# Fitting a minibinder to a viral uracil-DNA glycosylase

The surface this binder covers is a patch of helices, strands and loops on the uracil-DNA glycosylase of Geladintestivirus 1, where hydrophobic side chains lie alongside lysines, arginines and asparagines. The binder, 66 residues long, meets it with two helices and the acidic loop between them.

Target sequence: MLKNNCNNCALRLFNDKCYNISGNGAWINNAFIIISNIDNNAYKHKDIDFSKQIEIMNSIAISSTGGEKVTDVAYLTPLIKCREINYIADSNTINCCIKNLGIEFKTYNPKYILVTGSAVERFLNTSIHDNLNKIFVTKNNRYYFVNYSPFIKEYDTIKFELFKKYLIKFINVIKTNNMNEYEILRI

Starting binder: MEFDDDDDDSSRRRRQRREFLRMFGKTLKPLYEGIVEDDDDDGDDEVKEEYREELEDIMELAGVKF

A model of the two together, with the target as the first chain:
Amino acid sequence: MLKNNCNNCALRLFNDKCYNISGNGAWINNAFIIISNIDNNAYKHKDIDFSKQIEIMNSIAISSTGGEKVTDVAYLTPLIKCREINYIADSNTINCCIKNLGIEFKTYNPKYILVTGSAVERFLNTSIHDNLNKIFVTKNNRYYFVNYSPFIKEYDTIKFELFKKYLIKFINVIKTNNMNEYEILRI
Amino acid sequence: MEFDDDDDDSSRRRRQRREFLRMFGKTLKPLYEGIVEDDDDDGDDEVKEEYREELEDIMELAGVKF
């Protein structure tokens, strides 16, 4: 069980018992998928596997891979690991949870990191649309990808088709290391 | 498939680096702190050092004090 940095977090004040929901998933491809926060279904079950976001991604992954869930190929974790029902995380709270993400990075040491939804703005401080076809590569060959939230399915059909396309491409890259269809941005 | 645009390669790379630093720079410090300041002394020092090398270079270029 991973340690956490929740002692100074304002979200603890708004949850009767501070409950930190960790990520889950497979390590076989050294891949993280970061979702923005815990939805109500995951919170009720105290289990990230009940996330509606993961359900949407699993449907796409099963269809495209012939039976694998997204949690069979990657580790999925929320950026904000507690409820945001009565309190929306400010920058100080987000930074506390990013420290917890740092513990996950150290522990699991991912090579491929997909950031989705509002986590793209909150963690990477950038937009999604202009960066869907890009991979940002660090000195030690860590590969960062961005995508829309899976919840875009409910709001924008065109963006959901892009979400599906680039989720499928991400899954193929983590299995094959073939990045030929992306623009590579080394840093 | 993207066709190579080597005529502006140096200028394009500088723009791409600035864009990534803008994208990532504001949250690198707490990520770095979570990785390197973890008080689990049984941690993997090689992994911490690898991240230290990688992230400190990025934070220095972004002007983030660490």
């Amino acid at each position: 069980m991973l340690k956490n940095n929740c002692n100074n977090c304002a979200l603890r004040l708004f949850n009767d018992k501070c409950y930190n929901i960790s990520g889950n998933g497979a390590w076989i491809n050294n891949a993280f998928i970061i979702i923005s926060n815990i939805d109500n279904n995951a919170y009720k079950h105290k289990d990230i596997d009940f996330s509606k976001q993961i359900e949407i991604m699993n449907s796409i992954a099963i269809s495209s891979t012939g039976g694998e869930k997204v949690t069979d190929v990657a580790y999925l974790t929320p950026l904000i690991k507690c409820r945001e029902i009565n309190y929306i995380a400010d920058s100080n709270t987000i930074n506390c949870c990013i420290k917890n993400l740092g513990i996950e990075f150290k522990t699991y040491n991912p090579k491929y990191i997909l950031v989705t939804g509002s986590a793209v703005e909150r963690f990477l401080n950038t937009s999604i649309h202009d960066n869907l076809n890009k991979i940002f590569v660090t000195k030690n060959n860590r590969y960062y990808f961005v995508n829309y939230s899976p919840f875009i399915k409910e709001y924008d059909t065109i963006k959901f088709e892009l979400f599906k396309k680039y989720l499928i491409k991400f899954i193929n890259v983590i299995k094959t290391n073939n990045m030929n269809e992306y623009e590579i941005l080394r840093i | 498939m993207e066709f190579d645009d080597d005529d502006d390669d140096s200028s394009r790379r500088r723009r791409q680096r600035r864009e990534f630093l803008r994208m990532f720079g504001k949250t690198l410090k707490p990520l770095y702190e979570g990785i390197v300041e973890d008080d689990d002394d049984d941690g993997d020092d090689e992994v911490k050092e690898e991240y230290r090398e990688e992230l400190e270079d990025i934070m220095e270029l972004a002007g983030v004090k660490f």

Each trial adds mutations to the template, meaning the best design so far. All structures and outcomes here come from prediction, and none has been measured.

## The first helix and its surroundings

Problem 1: What happens when G34R puts arginine near the end of the binder's first helix?

Solution: The mutation is predicted to be very harmful, and it is dropped. Binder Gly34 only brushes target Lys99, Gly102 and Ile103, yet with arginine no reliable complex emerges. Glycine may allow a close approach that leaves no room for a long, positive side chain.

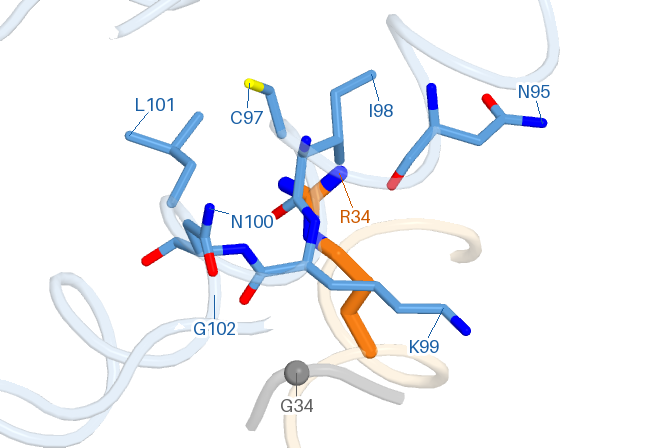
G34R near target Ile98, Lys99 and Gly102, with the old side chain gray, the new one orange and target residues blue. Each close-up shows one of several predicted models, with close polar atoms joined by dashes; the description keeps to bonds found in a majority of the models.

Problem 2: How does I35V, one position along, fare?

Solution: It is predicted to be harmful, so isoleucine stays. Binder Ile35 rests against target Gly102, Phe105 and Lys106, while the valine variant cannot be placed with confidence. Valine is one carbon smaller and probably fills this spot less well.

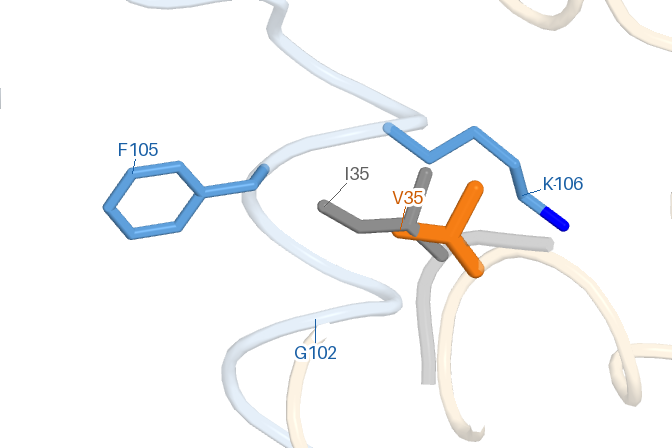
I35V beside target Gly102, Phe105 and Lys106.

## The connecting loop and both helices

Problem 3: What comes of pairing M23I in the first helix with Y51F in the second?

Solution: The pair is predicted to be harmful and is not kept. Binder Met23 grazes target Leu124, Asn125 and Thr126. Binder Tyr51 lies against target Phe105 and Arg142, hydrogen bonding to Asn109, Arg142 and the Phe105 backbone. The variant has no dependable pose. Losing the tyrosine hydroxyl is a plausible cause, though M23I may contribute.

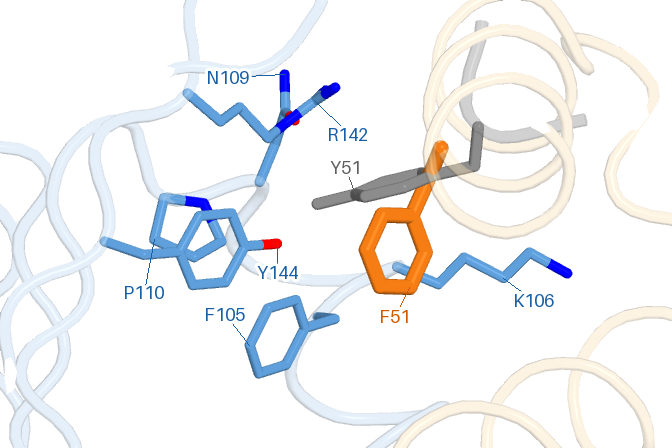
Y51F among target Phe105, Asn109 and Arg142.

Problem 4: What does D40Y do in the binder's acidic loop?

Solution: This mutation is predicted to be harmful, and the template stands. Binder Asp40 makes only glancing contact with target Lys3 and Lys106, and tyrosine leaves the docking uncertain. Such light contact explains little, although a negative charge may attract those lysines from a distance.

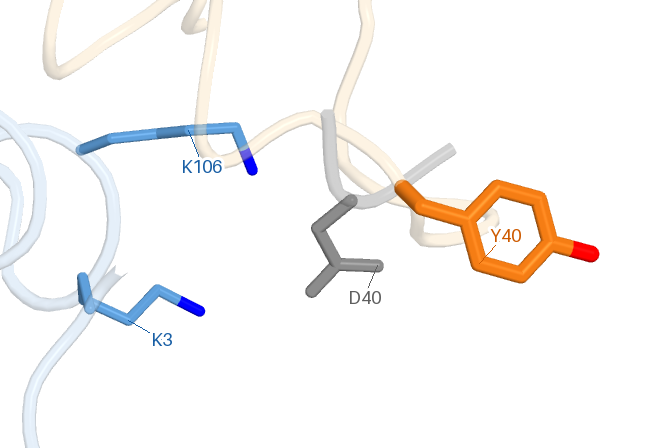
D40Y near target Lys3 and Lys106.

Problem 5: What if F20L in the first helix accompanies E54G in the second?

Solution: Together they are predicted to be severely harmful, and both are discarded. Binder Phe20 covers target Phe136 and Ile187, while binder Glu54 hydrogen bonds to target Thr138 and forms a salt bridge with Arg142. No convincing complex remains. Glycine removes the carboxylate and may loosen the helix, and leucine offers less surface, so either could be responsible.

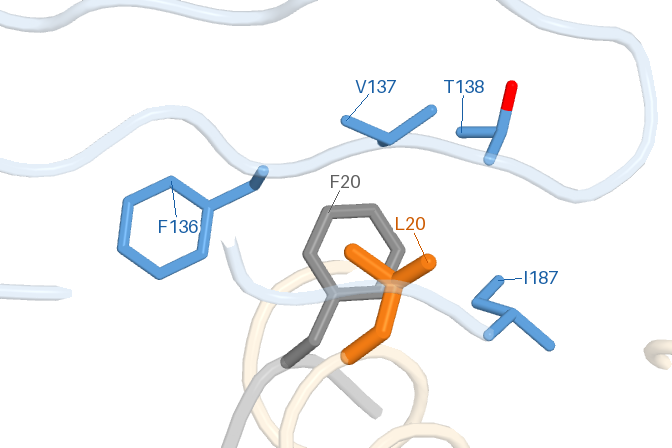
F20L beside target Phe136, Thr138 and Ile187.

Problem 6: How does the binder take two prolines, G43P in the loop and Y51P in the second helix?

Solution: They are predicted to be very harmful, leaving the template unchanged. Binder Gly43 hardly reaches target Lys106, whereas binder Tyr51 both packs and hydrogen bonds around target Phe105. The variant finds no reliable position. Proline lacks the aromatic ring and hydroxyl and tends to break helices, which may explain the result, though a stiffer loop could also matter.

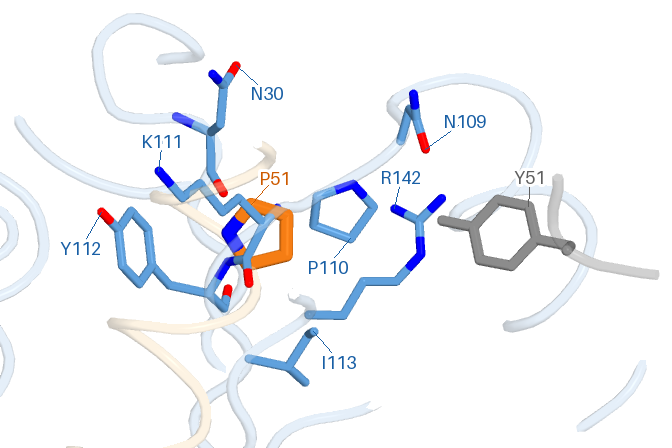
Y51P near target Asn109, Pro110 and Arg142.

Problem 7: What is the effect of T27N in the first helix with E50S in the second?

Solution: The combination is predicted to be helpful and becomes the template. Like threonine, binder Asn27 sits against target Ile98 and Phe123 and hydrogen bonds to the Phe123 backbone, but it also reaches the backbone of Arg122. Binder Ser50 keeps a backbone hydrogen bond to target Asn140 and trades glutamate's salt bridge with Arg142 for hydrogen bonds to Asn140 and Arg142.

Elsewhere, binder Leu28 and Tyr32 engage target Tyr144, while binder Glu33 loses its salt bridge to target Lys99. Better matched polar groups may explain the gain, but neither mutation can be credited alone.

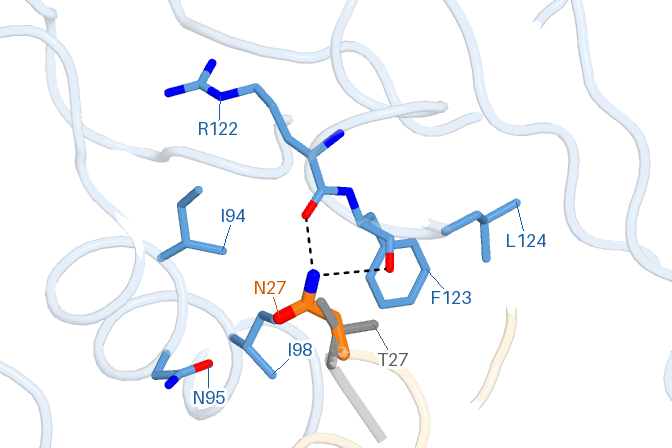
T27N with target Ile98, Arg122 and Phe123.

## Along the target's strands

Problem 8: What follows from R22Y and F24D, both in the first helix?

Solution: The pair is predicted to be severely harmful and is set aside. Binder Arg22 hydrogen bonds through its backbone to target Asn125, and binder Phe24 nestles among target Leu124, Phe136, Tyr144 and Ile187. The variant yields no trustworthy complex. Burying aspartate's charge among hydrophobic groups seems the likelier cause, though the trial does not isolate it.

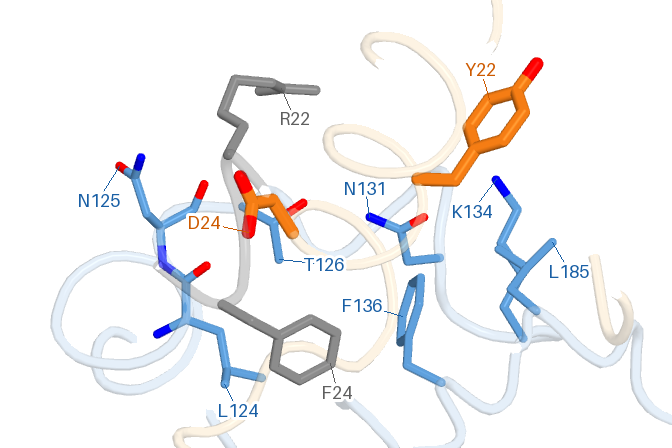
F24D and R22Y near target Leu124, Asn125 and Phe136.

Problem 9: What if Y32E and Y51L replace a tyrosine in each helix?

Solution: This is predicted to be very harmful, so both tyrosines remain. Binder Tyr32 hydrogen bonds to target Tyr144, and binder Tyr51 to target Asn109 and the Phe105 backbone. Without them, the binder's placement is uncertain. Leucine's side chain cannot hydrogen bond, and glutamate may fall short of its partner.

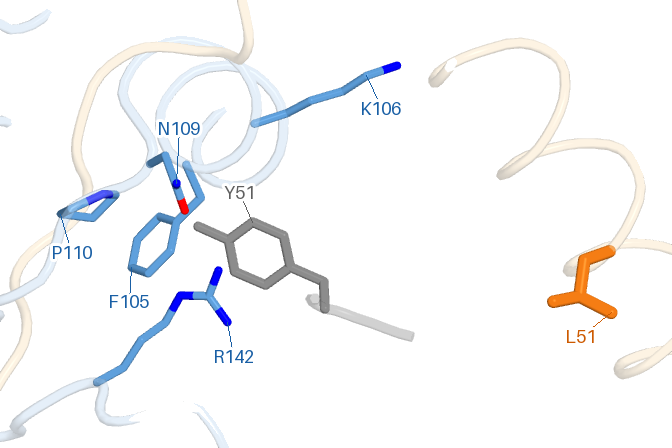
Y51L beside target Phe105, Asn109 and Arg142.

Problem 10: How do L28M in the first helix and S50Y in the second perform?

Solution: They are predicted to be strongly harmful, and neither carries forward. Binder Leu28 leans on target Phe123 and Tyr144, while binder Ser50 hydrogen bonds to target Asn140 and Arg142. The variant cannot be docked reliably. Tyrosine may be too bulky for serine's polar niche, but methionine could share the blame.

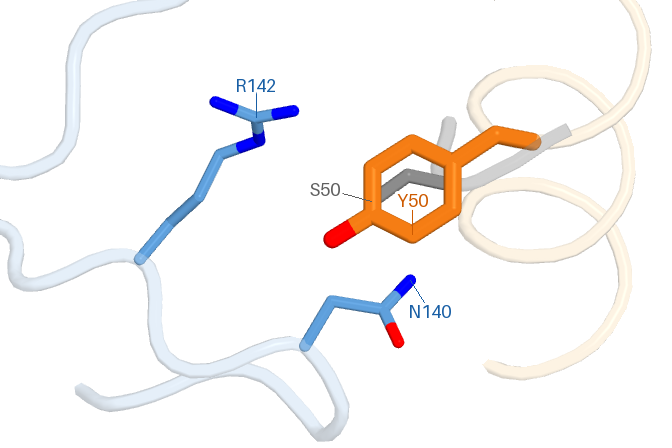
S50Y beside target Asn140 and Arg142.

Problem 11: What about Y32F and Y51W, which keep an aromatic ring at both binder positions?

Solution: The exchange is predicted to be very harmful, and the template holds. Binder Phe32 loses the hydrogen bond to target Tyr144 and finds no lasting contact. Binder Trp51 preserves tyrosine's contacts and adds packing against target Asn109 and Pro110.

The binder also shifts: its Met23 gains contact with target Asn125, for example, while its Phe24, Leu28 and Glu53 lose interactions with target Phe136, Tyr144 and Asn140, respectively. These mixed changes do not readily explain so large a setback.

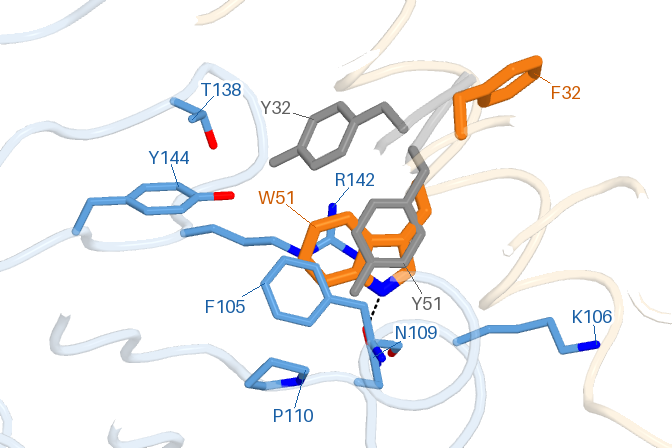
Y51W and Y32F with target Phe105, Asn109, Pro110 and Tyr144.

## The middle of the first helix

Problem 12: What do F20M and P30A do to the binder's first helix?

Solution: They are predicted to be helpful, and both join the template. Binder Phe20 lies on target Phe136 and Ile187, whereas Met20 meets target Leu124, Thr126 and Phe136. Binder Ala30 settles against target Asn95 and Ile98, which proline only skims.

The pose shifts, bringing binder Glu19 and Met23 to target Asn125, while binder Phe24 swaps target Phe136 for Phe123 and binder Leu31 loses that Phe123 contact. A flexible methionine and a helix freed of proline may both improve the fit, but their shares are unknown.

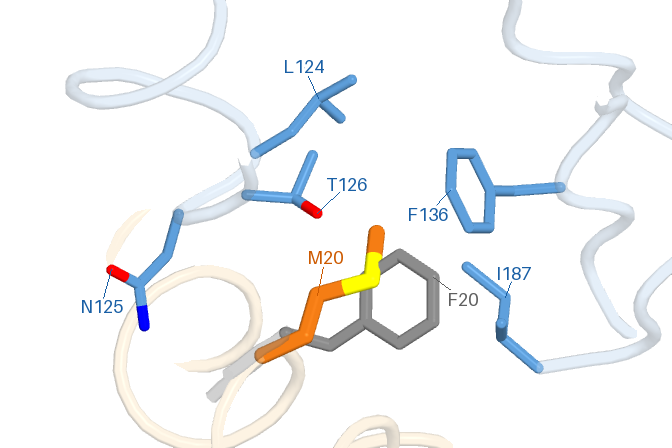
F20M among target Leu124, Thr126, Phe136 and Ile187.

Problem 13: How does L28Y, midway along this face of the helix, compare?

Solution: It is predicted to be harmless, with about the same result as the template, so leucine stays. Binder Leu28 now only grazes target Tyr144, and Tyr28 likewise skims target Arg142 and Tyr144. Binder Lys26 and Asn27 gain contacts with target Asn95, while binder Glu37 loses a salt bridge to target Lys99. These changes may cancel out.

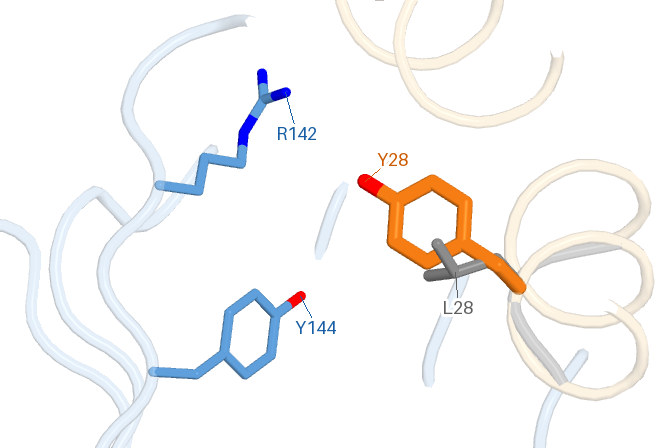
L28Y near target Arg142 and Tyr144.

Problem 14: And what about L28K at the same position?

Solution: Lysine is predicted to be severely harmful and is rejected. No reliable pose survives, which binder Leu28's faint contact with target Tyr144 hardly explains. Since tyrosine is tolerated, charge is a likelier culprit than size: lysine may repel target Arg142 or disturb the binder's own packing.

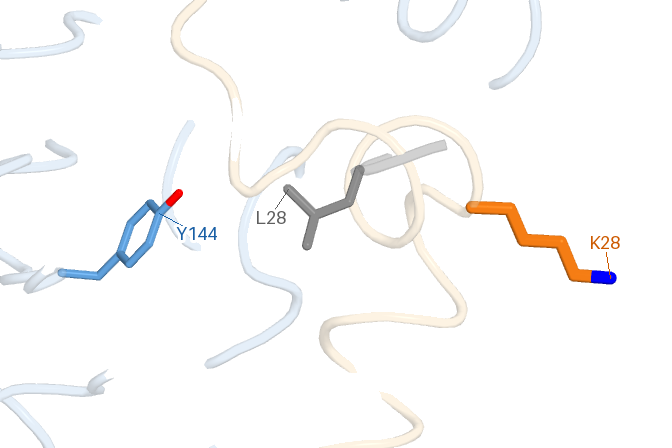
L28K beside target Tyr144.

Problem 15: What happens when M23G removes a side chain from the first helix?

Solution: The mutation is predicted to be helpful and is kept. Binder Met23 presses on target Asn125, while Gly23 scarcely meets it, and binder Leu31 regains its packing against target Phe123. Less bulk may let the helix seat better, despite glycine's usual cost to helix stability.

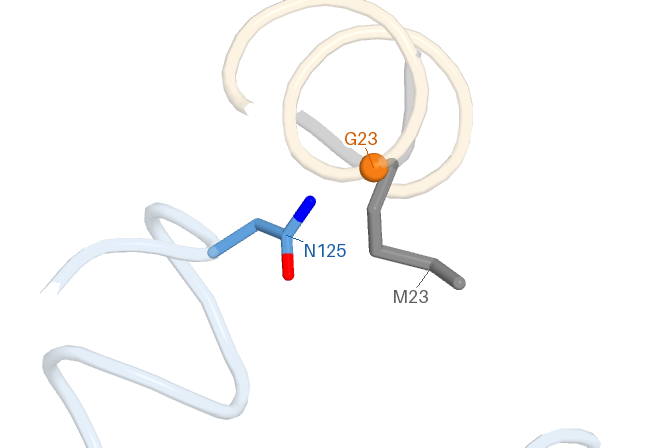
M23G beside target Asn125.

## The whole interface

The best design carries F20M, M23G, T27N, P30A and E50S. It is predicted to be far better than the start, with a confidently modelled interface.

Final binder: MEFDDDDDDSSRRRRQRREMLRGFGKNLKALYEGIVEDDDDDGDDEVKESYREELEDIMELAGVKF

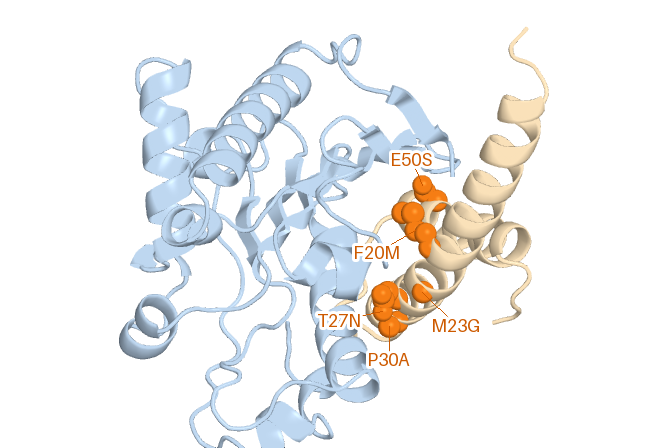
The final complex, with the target pale blue, the binder pale orange and side chains that differ from the start as orange spheres.

The predictions favor a hydrophobic face on the binder's first helix. Binder Met20 and Phe24 cover the patch around target Leu124, while binder Ala30, Leu31 and Ile35 follow the target helix from Asn95 to Lys106. Between these groups, binder Asn27 supplies an amide for the target's backbone. Glycine is favored over the larger residues tried at binder positions 23 and 34.

Elsewhere they favor polar partners: an acidic loop near target Lys106, and a small hydroxyl at binder position 50, tyrosine at 51 and a carboxylate at 54 around target Arg142. Every variant replacing binder Tyr51 fares worse, though each carries a second mutation.

The clearest things to avoid in the binder are arginine at 34, lysine at 28, a smaller side chain at 35 and tyrosine in place of Asp40. Paired trials also suggest keeping charge away from position 24, bulky rings away from 50 and proline out of the contacting helices.